# Tuning a minibinder against a response regulatory domain

The target is a response regulatory domain-containing protein from Myxococcia, and the sequence shown may be just one of its domains.

Target sequence: MLNCVLAVDDDLDILMAFKDVLELEGHRVLLARGGREALELLGQGERPDVILLDLMMPDGNGWEFRDRQLADASLASIPVVVISGQGVSAREVIALGVDDYLKKPVDVERLLGAVSRFASAREEDVPHA

Starting minibinder, 63 residues: SRHERQRRRLEPALDYMDDALKNGTKQDQAEAEQHLRNIFNEEGLLSKRAQDDAIDEFKGEVQ

The two are predicted to dock like this:
């Protein structure tokens, strides 16, 4: 029923907006302000159902996160939805081979749709708490 | 790796799309687009809406 979403973006206003929207839909939301923080949460045992990843973060960038994720067998299967802004080449995003893609500014309807695409189908039989 | 295999499929398809946009007919462009979409679908990449958005942005970048 409830999904866990890890949102990774250096912009705290964007993270809080994602959290508000996704929690309204009943999801649990984890926030990370960079790829390093995201990896630390995963290293602590958090296993989100989907990761929302901004590629244009100043210091840790989403590219490094993706490389580290793919190199770790326990993390590689977690779906990633890339959130792309100005200055990220569509060719480069496509070449990343990510599970889904949303361009900024992020449309709420599309954000919810992308997260729902990776919601566990096995959880659909569980009564709402 | 799965990522490297996907890149090996995607890179030539992206080159084909680039060439079709720069030098091809509308038919060439449609074929290049469909080839890219076939790879997305076979590899389980990008929702249909995301495919549309990414291809639209690609076209804007080339033109």
């Amino acid at each position: 029923m409830l999904n866990c979403v890890l949102a990774v973006d250096d912009d705290l206003d964007i993270l809080m907006a994602f959290k508000d929207v996704l929690e309204l839909e009943g999801h649990r939301v984890l926030l990370a302000r960079g790829g390093r923080e995201a990896l630390e949460l995963l290293g602590q045992g958090e296993r989100p159902d989907v990761i929302l990843l901004d590629l244009m973060m100043p210091d840790g960038n989403g590219w490094e996160f993706r490389d580290r994720q793919l190199a770790d067998a326990s993390l590689a299967s977690i779906p990633v939805v890339v959130i792309s802004g100005q200055g990220v080449s569509a060719r480069e995003v496509i070449a990343l081979g990510v599970d889904d893609y949303l361009k900024k500014p992020v449309d709420v309807e599309r954000l919810l749709g992308a997260v729902s695409r990776f919601a566990s189908a096995r959880e659909e039989d569980v009564p709402h708490a | 790796s799965r990522h490297e295999r996907q890149r090996r499929r995607l890179e030539p398809a992206l080159d084909y799309m680039d060439d079709a946009l720069k030098n091809g007919t509308k038919q060439d462009q449609a074929e290049a687009e469909q080839h890219l979409r076939n790879i997305f679908n076979e590899e389980g990449l990008l929702s249909k809406r995301a495919q549309d958005d990414a291809i639209d942005e690609f076209k804007g970048e080339v033109q």

The site spans a target helix bearing A90, R91, I94 and A95, the loop from G97 to D99, and a strand bearing D100, Y101 and K103, with L70, R110 and R117 nearby. The binder meets it with three helices and a loop. All structures and binding outcomes here come from computation, not from experiment.

Each variant is made from the incumbent, the best design so far, and compared with it. Substitutions are always in the binder.

## 1. F40S

F40S, in helix 2, is expected to reduce affinity. The phenylalanine rests against target I94, and a small, polar serine probably leaves that hydrophobic side chain poorly covered. The variant cannot be placed reliably on the target, so its contacts are unknown.

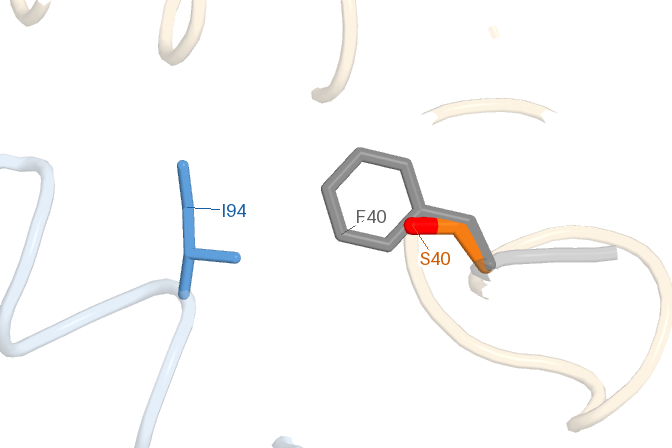
F40S beside target I94, with the old side chain in gray, the new one in orange and target residues in blue. The close-ups each come from a single predicted structure, whose polar contacts are dashed; the text counts only contacts that most of the models share.

## 2. D15A, S47K and A50L

Together, D15A, S47K and A50L are computed to be strongly unfavorable. In the incumbent, helix 1 residue D15 forms a salt bridge with target R91, loop residue S47 hydrogen-bonds to target D100, and helix 3 residue A50 lies against target Y101. No dependable pose emerges. Lost polar bonds or crowding at position 50 could be responsible, but the effects cannot be separated.

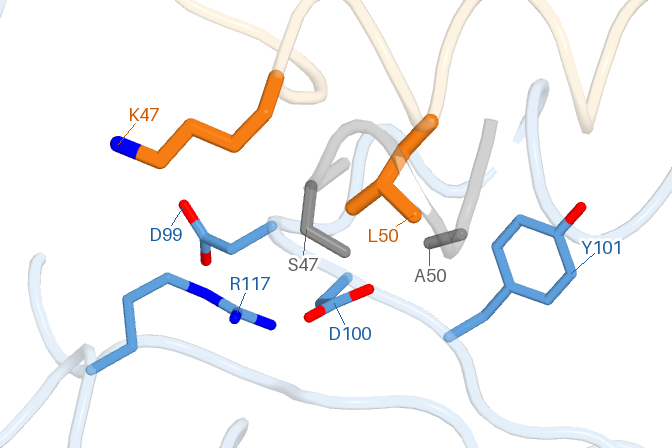
S47K and A50L with target D99, D100, Y101 and R117.

## 3. S47N

The loop substitution S47N leaves predicted affinity about the same. Asparagine still hydrogen-bonds to target D100, although the backbone bond is lost. Binder R49 gains a salt bridge to the same aspartate, which may compensate. The starting design remains the incumbent.

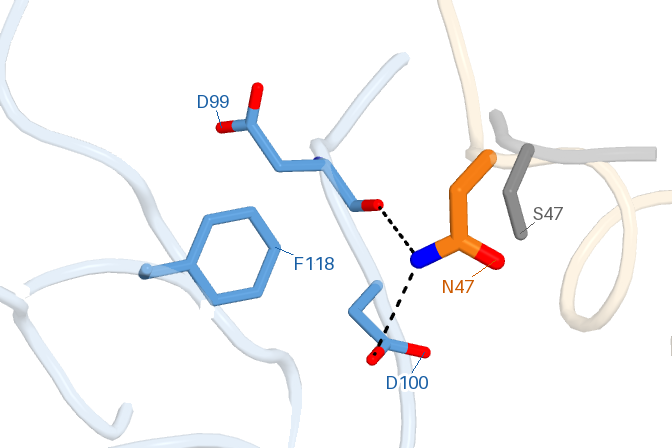
S47N near target D99, D100 and F118, with the old binder overlaid on the new pose.

## 4. L10D, D15A and L46K

A large reduction in affinity is expected from L10D, D15A and L46K. Originally, binder L10 touches target I94, binder D15 pairs with target R91, and binder L46 leans on target D100 while sharing a backbone hydrogen bond with target D99. The new binding mode is uncertain. Charges are costly to bury where leucines sit, a plausible explanation alongside the removal of the aspartate.

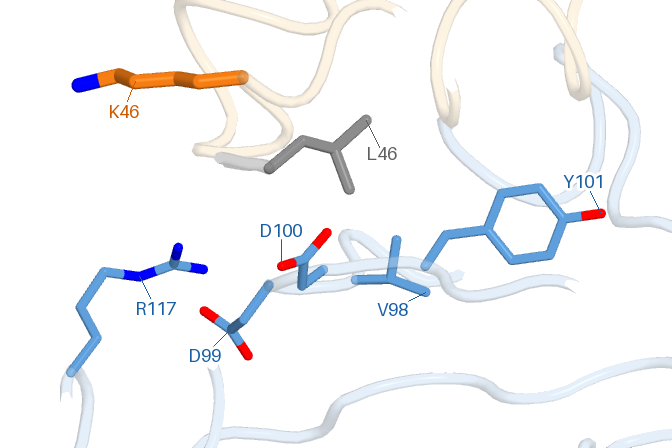
L46K with target V98, D99, D100, Y101 and R117.

## 5. D18E

D18E, in helix 1, is expected to enhance affinity. Aspartate only grazes target R91, whereas glutamate, one methylene longer, forms a salt bridge with it. Extra reach probably explains the gain, though other contacts move too.

Binder H3 gains a hydrogen bond to the backbone of target G97, and binder L14 and L46 meet target A90 and V93, respectively. Binder L45, D53 and A54 lose their respective contacts with target G97, R110 and I94. This variant becomes the incumbent, carrying D18E forward.

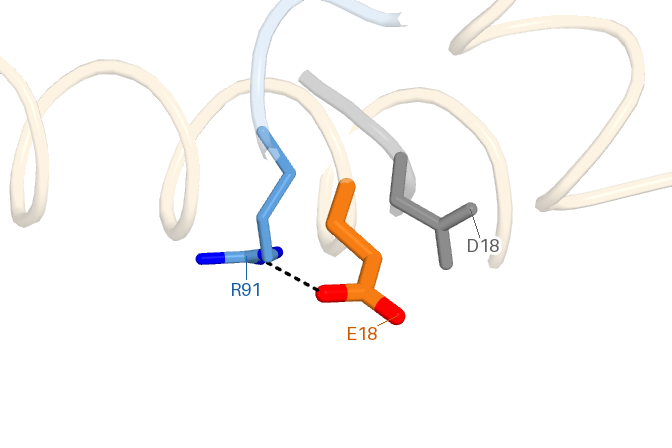
D18E beside target R91.

## 6. E11Y

In helix 1, E11Y is computed to be highly unfavorable. Glutamate brushes target I94, while tyrosine settles against target A95. Elsewhere, the contact rearrangements that accompanied D18E reverse. Removing an acid near target R91 might matter, but the contacts do not readily explain so large a loss.

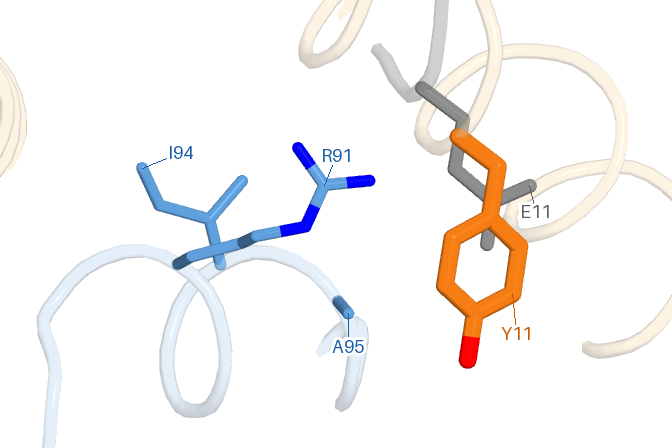
E11Y with target R91, I94 and A95.

## 7. F58L

Reduced affinity is expected for F58L, in helix 3. Phenylalanine lies against target R91, and leucine touches target A90 and I94 as well. Wider contact need not be better contact: an aromatic face may suit arginine's flat, charged group in a way that leucine cannot.

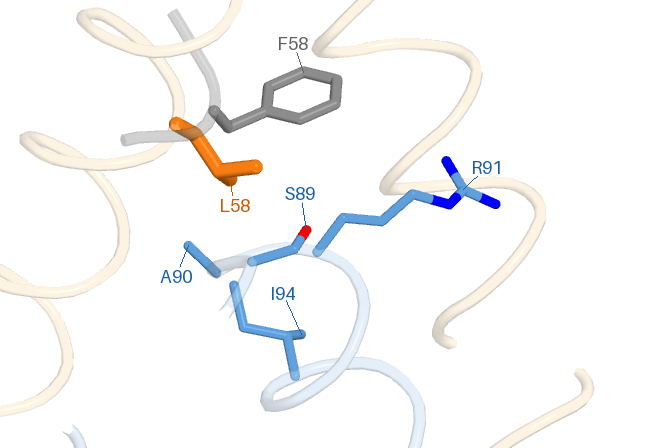
F58L with target S89, A90, R91 and I94.

## 8. L14A, A50M and E57D

Combining L14A, A50M and E57D is expected to reduce affinity sharply. The incumbent's L14 covers target A90, R91 and I94, its A50 meets target Y101, and its E57 lies along target G87, V88 and S89. The variant has no trustworthy pose. Shorter side chains may leave gaps while methionine crowds the tyrosine, but no substitution can be singled out.

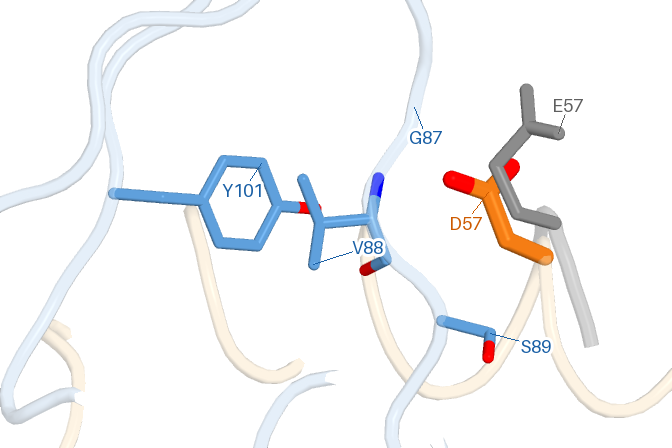
E57D with target G87, V88, S89 and Y101.

## 9. L45W

L45W, in the loop, is computed to be very unfavorable. Leucine skims target V98 and D99, and tryptophan skims only D99, while binder H3 gains packing against target G97. The large ring apparently finds no pocket, though these small contact changes leave the size of the penalty unexplained.

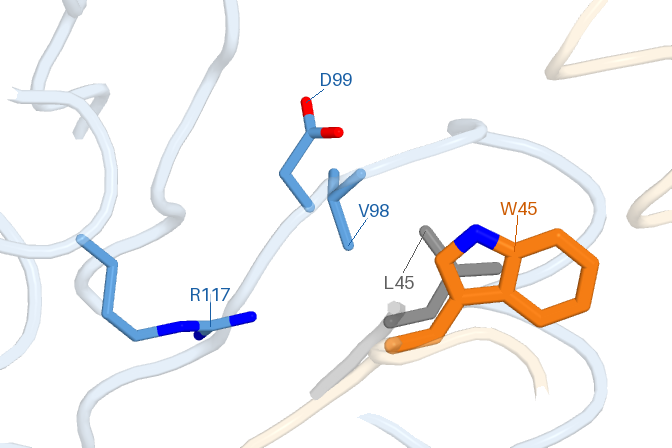
L45W with target V98, D99 and R117.

## 10. R7P

Affinity is expected to fall steeply with R7P. Arginine rests on target I94, whereas proline makes no lasting contact, and binder H3 loses its hold on target L70 and G97. Proline lacks the backbone NH that a helix relies on, so it probably distorts this end of helix 1.

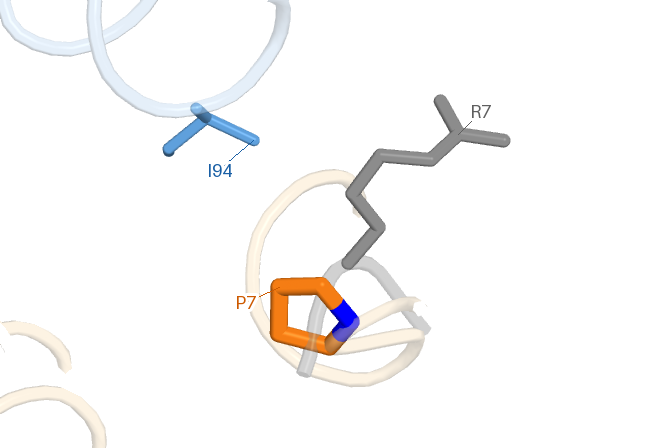
R7P beside target I94.

## 11. L14Y

L14Y is expected to reduce affinity greatly. Tyrosine keeps leucine's contacts with target A90 and I94 but exchanges R91 for V93. Binder E18 loses its salt bridge to target R91, and binder A54 its backbone hydrogen bond to target A90. The larger ring seems to disrupt its neighbors' fit.

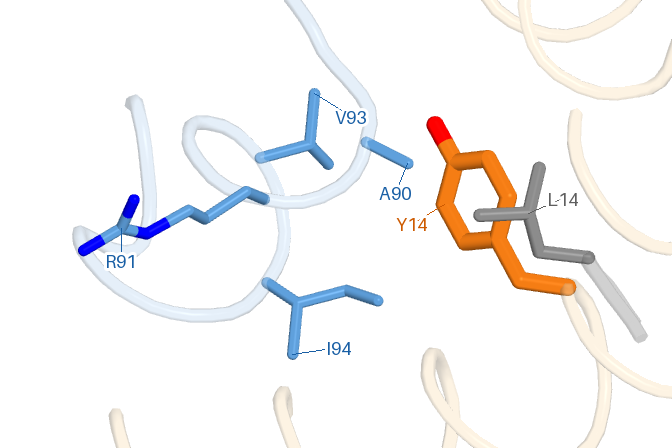
L14Y with target A90, R91, V93 and I94.

## 12. D15P

The computed effect of D15P is unfavorable. The salt bridge to target R91 gives way to a glancing touch, and the binder shifts on the target. Both the missing charge and proline's strain on helix 1 could contribute.

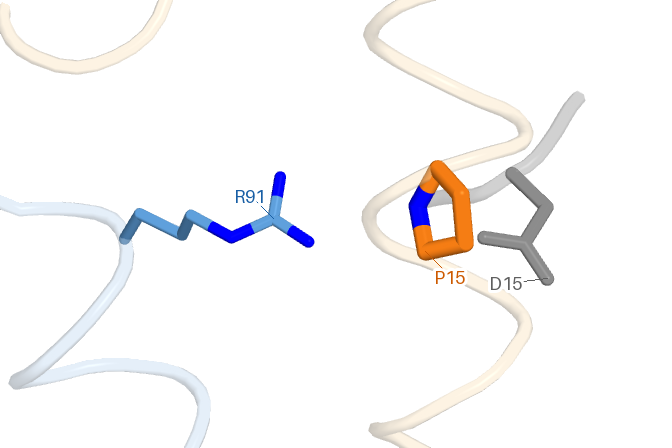
D15P beside target R91.

## 13. G44D, S47E and A54I

As a set, G44D, S47E and A54I are expected to reduce affinity. Binder position 44 loses its faint contacts with target D99 and R117. Position 47 gives up its backbone hydrogen bond to target D100 and gains a salt bridge to target R117, but puts a negative charge beside D100.

Isoleucine at 54 extends packing from target A90 to V93, I94 and Y101, yet loses the backbone bond to A90, and the pose moves. Repulsion and added bulk may outweigh the new contacts.

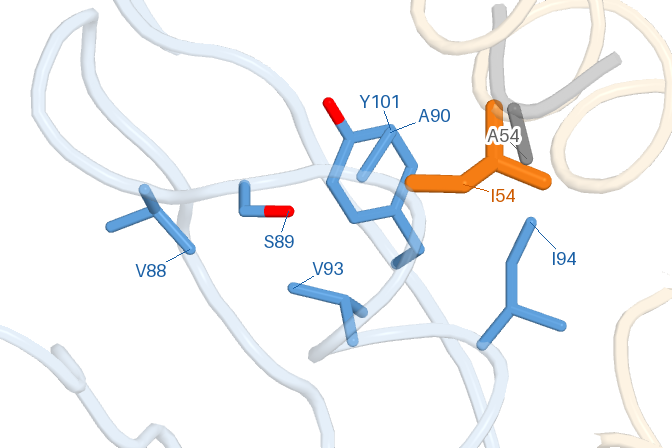
A54I with target V88, S89, A90, V93, I94 and Y101.

## 14. D15E

D15E is computed to be roughly neutral. Position 15 loses its salt bridge to target R91, but binder E61 forms one instead, suggesting that another acid can stand in. The incumbent keeps D15.

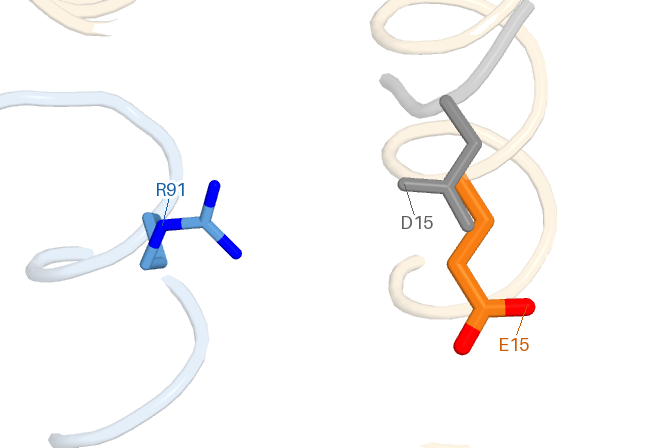
D15E beside target R91.

## 15. L45Y

With L45Y, a reduction in affinity is expected. Where leucine makes only light contact, tyrosine hydrogen-bonds to the backbones of target V93 and V98 and presses against V93 and I94. However, binder L46 loses its backbone bond to target D99, and binder H3 moves from target L70 to G97. Accommodating the ring may cost more than it returns.

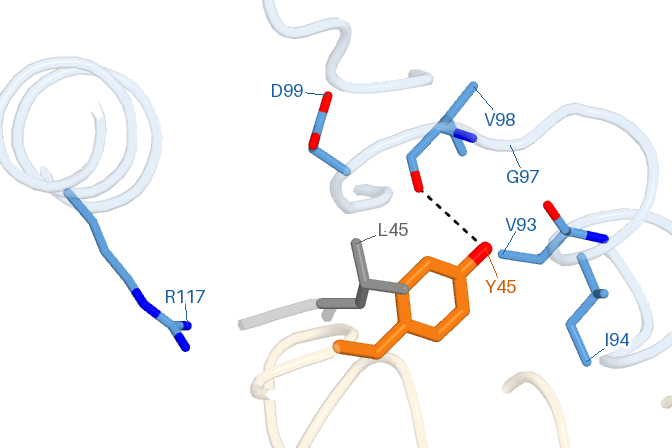
L45Y with target V93, I94, G97, V98, D99 and R117.

## 16. E31A, L46M and A50G

Together, E31A, L46M and A50G are expected to enhance affinity greatly. Position 31, in helix 2, has no stable target contact before or after. Methionine at 46 retains the contacts with target D99 and D100 and trades V93 for V98. Glycine at 50 replaces packing against target Y101 with light touches on D100, Y101 and R110.

Among other changes, binder E11 gains a salt bridge to target R91, while binder A54 loses its backbone bond to target A90. Flexible methionine and tiny glycine may let the binder seat better, but no substitution is tested alone. All three are kept.

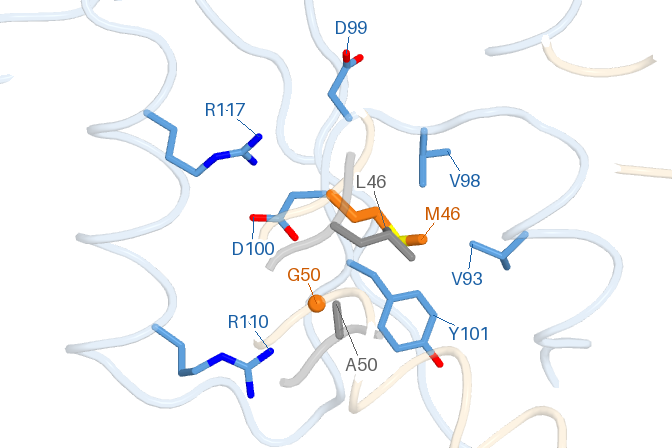
L46M and A50G with target V93, V98, D99, D100, Y101, R110 and R117.

## What this target wants

The best design overall carries D18E, E31A, L46M and A50G. Its interface is confidently modelled, and its predicted affinity is far above that of the start.

Final sequence: SRHERQRRRLEPALDYMEDALKNGTKQDQAAAEQHLRNIFNEEGLMSKRGQDDAIDEFKGEVQ

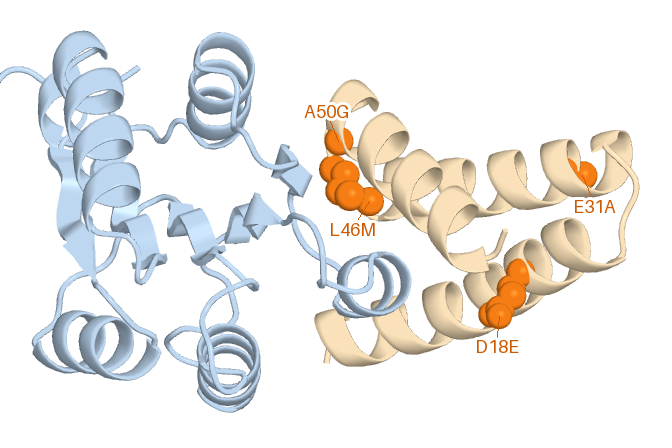
The final complex, with the target in pale blue, the binder in pale orange and side chains that differ from the start as orange spheres.

The predictions favor surrounding target R91 with acids at binder positions 11, 15 and 18, with glutamate's reach at 18, alongside leucine at 14 and phenylalanine at 58. They also favor hydrophobic cover for target I94, supplied by binder L10, L14, F40 and A54.

Along the target's loop and strand, the preferred design keeps a backbone hydrogen bond from binder M46 to target D99 and a neutral hydrogen-bonding residue at 47 facing target D100. Position 50 is small, although that evidence comes only from combined substitutions. Binder D53 and E57 pair with target R110 and K103, respectively.

The predictions argue against proline within helix 1, large aromatics at binder positions 11, 14 and 45, and polar replacements for the hydrophobic residues covering target I94. They also discourage gaining new contacts at the cost of the loop's backbone hydrogen bonds.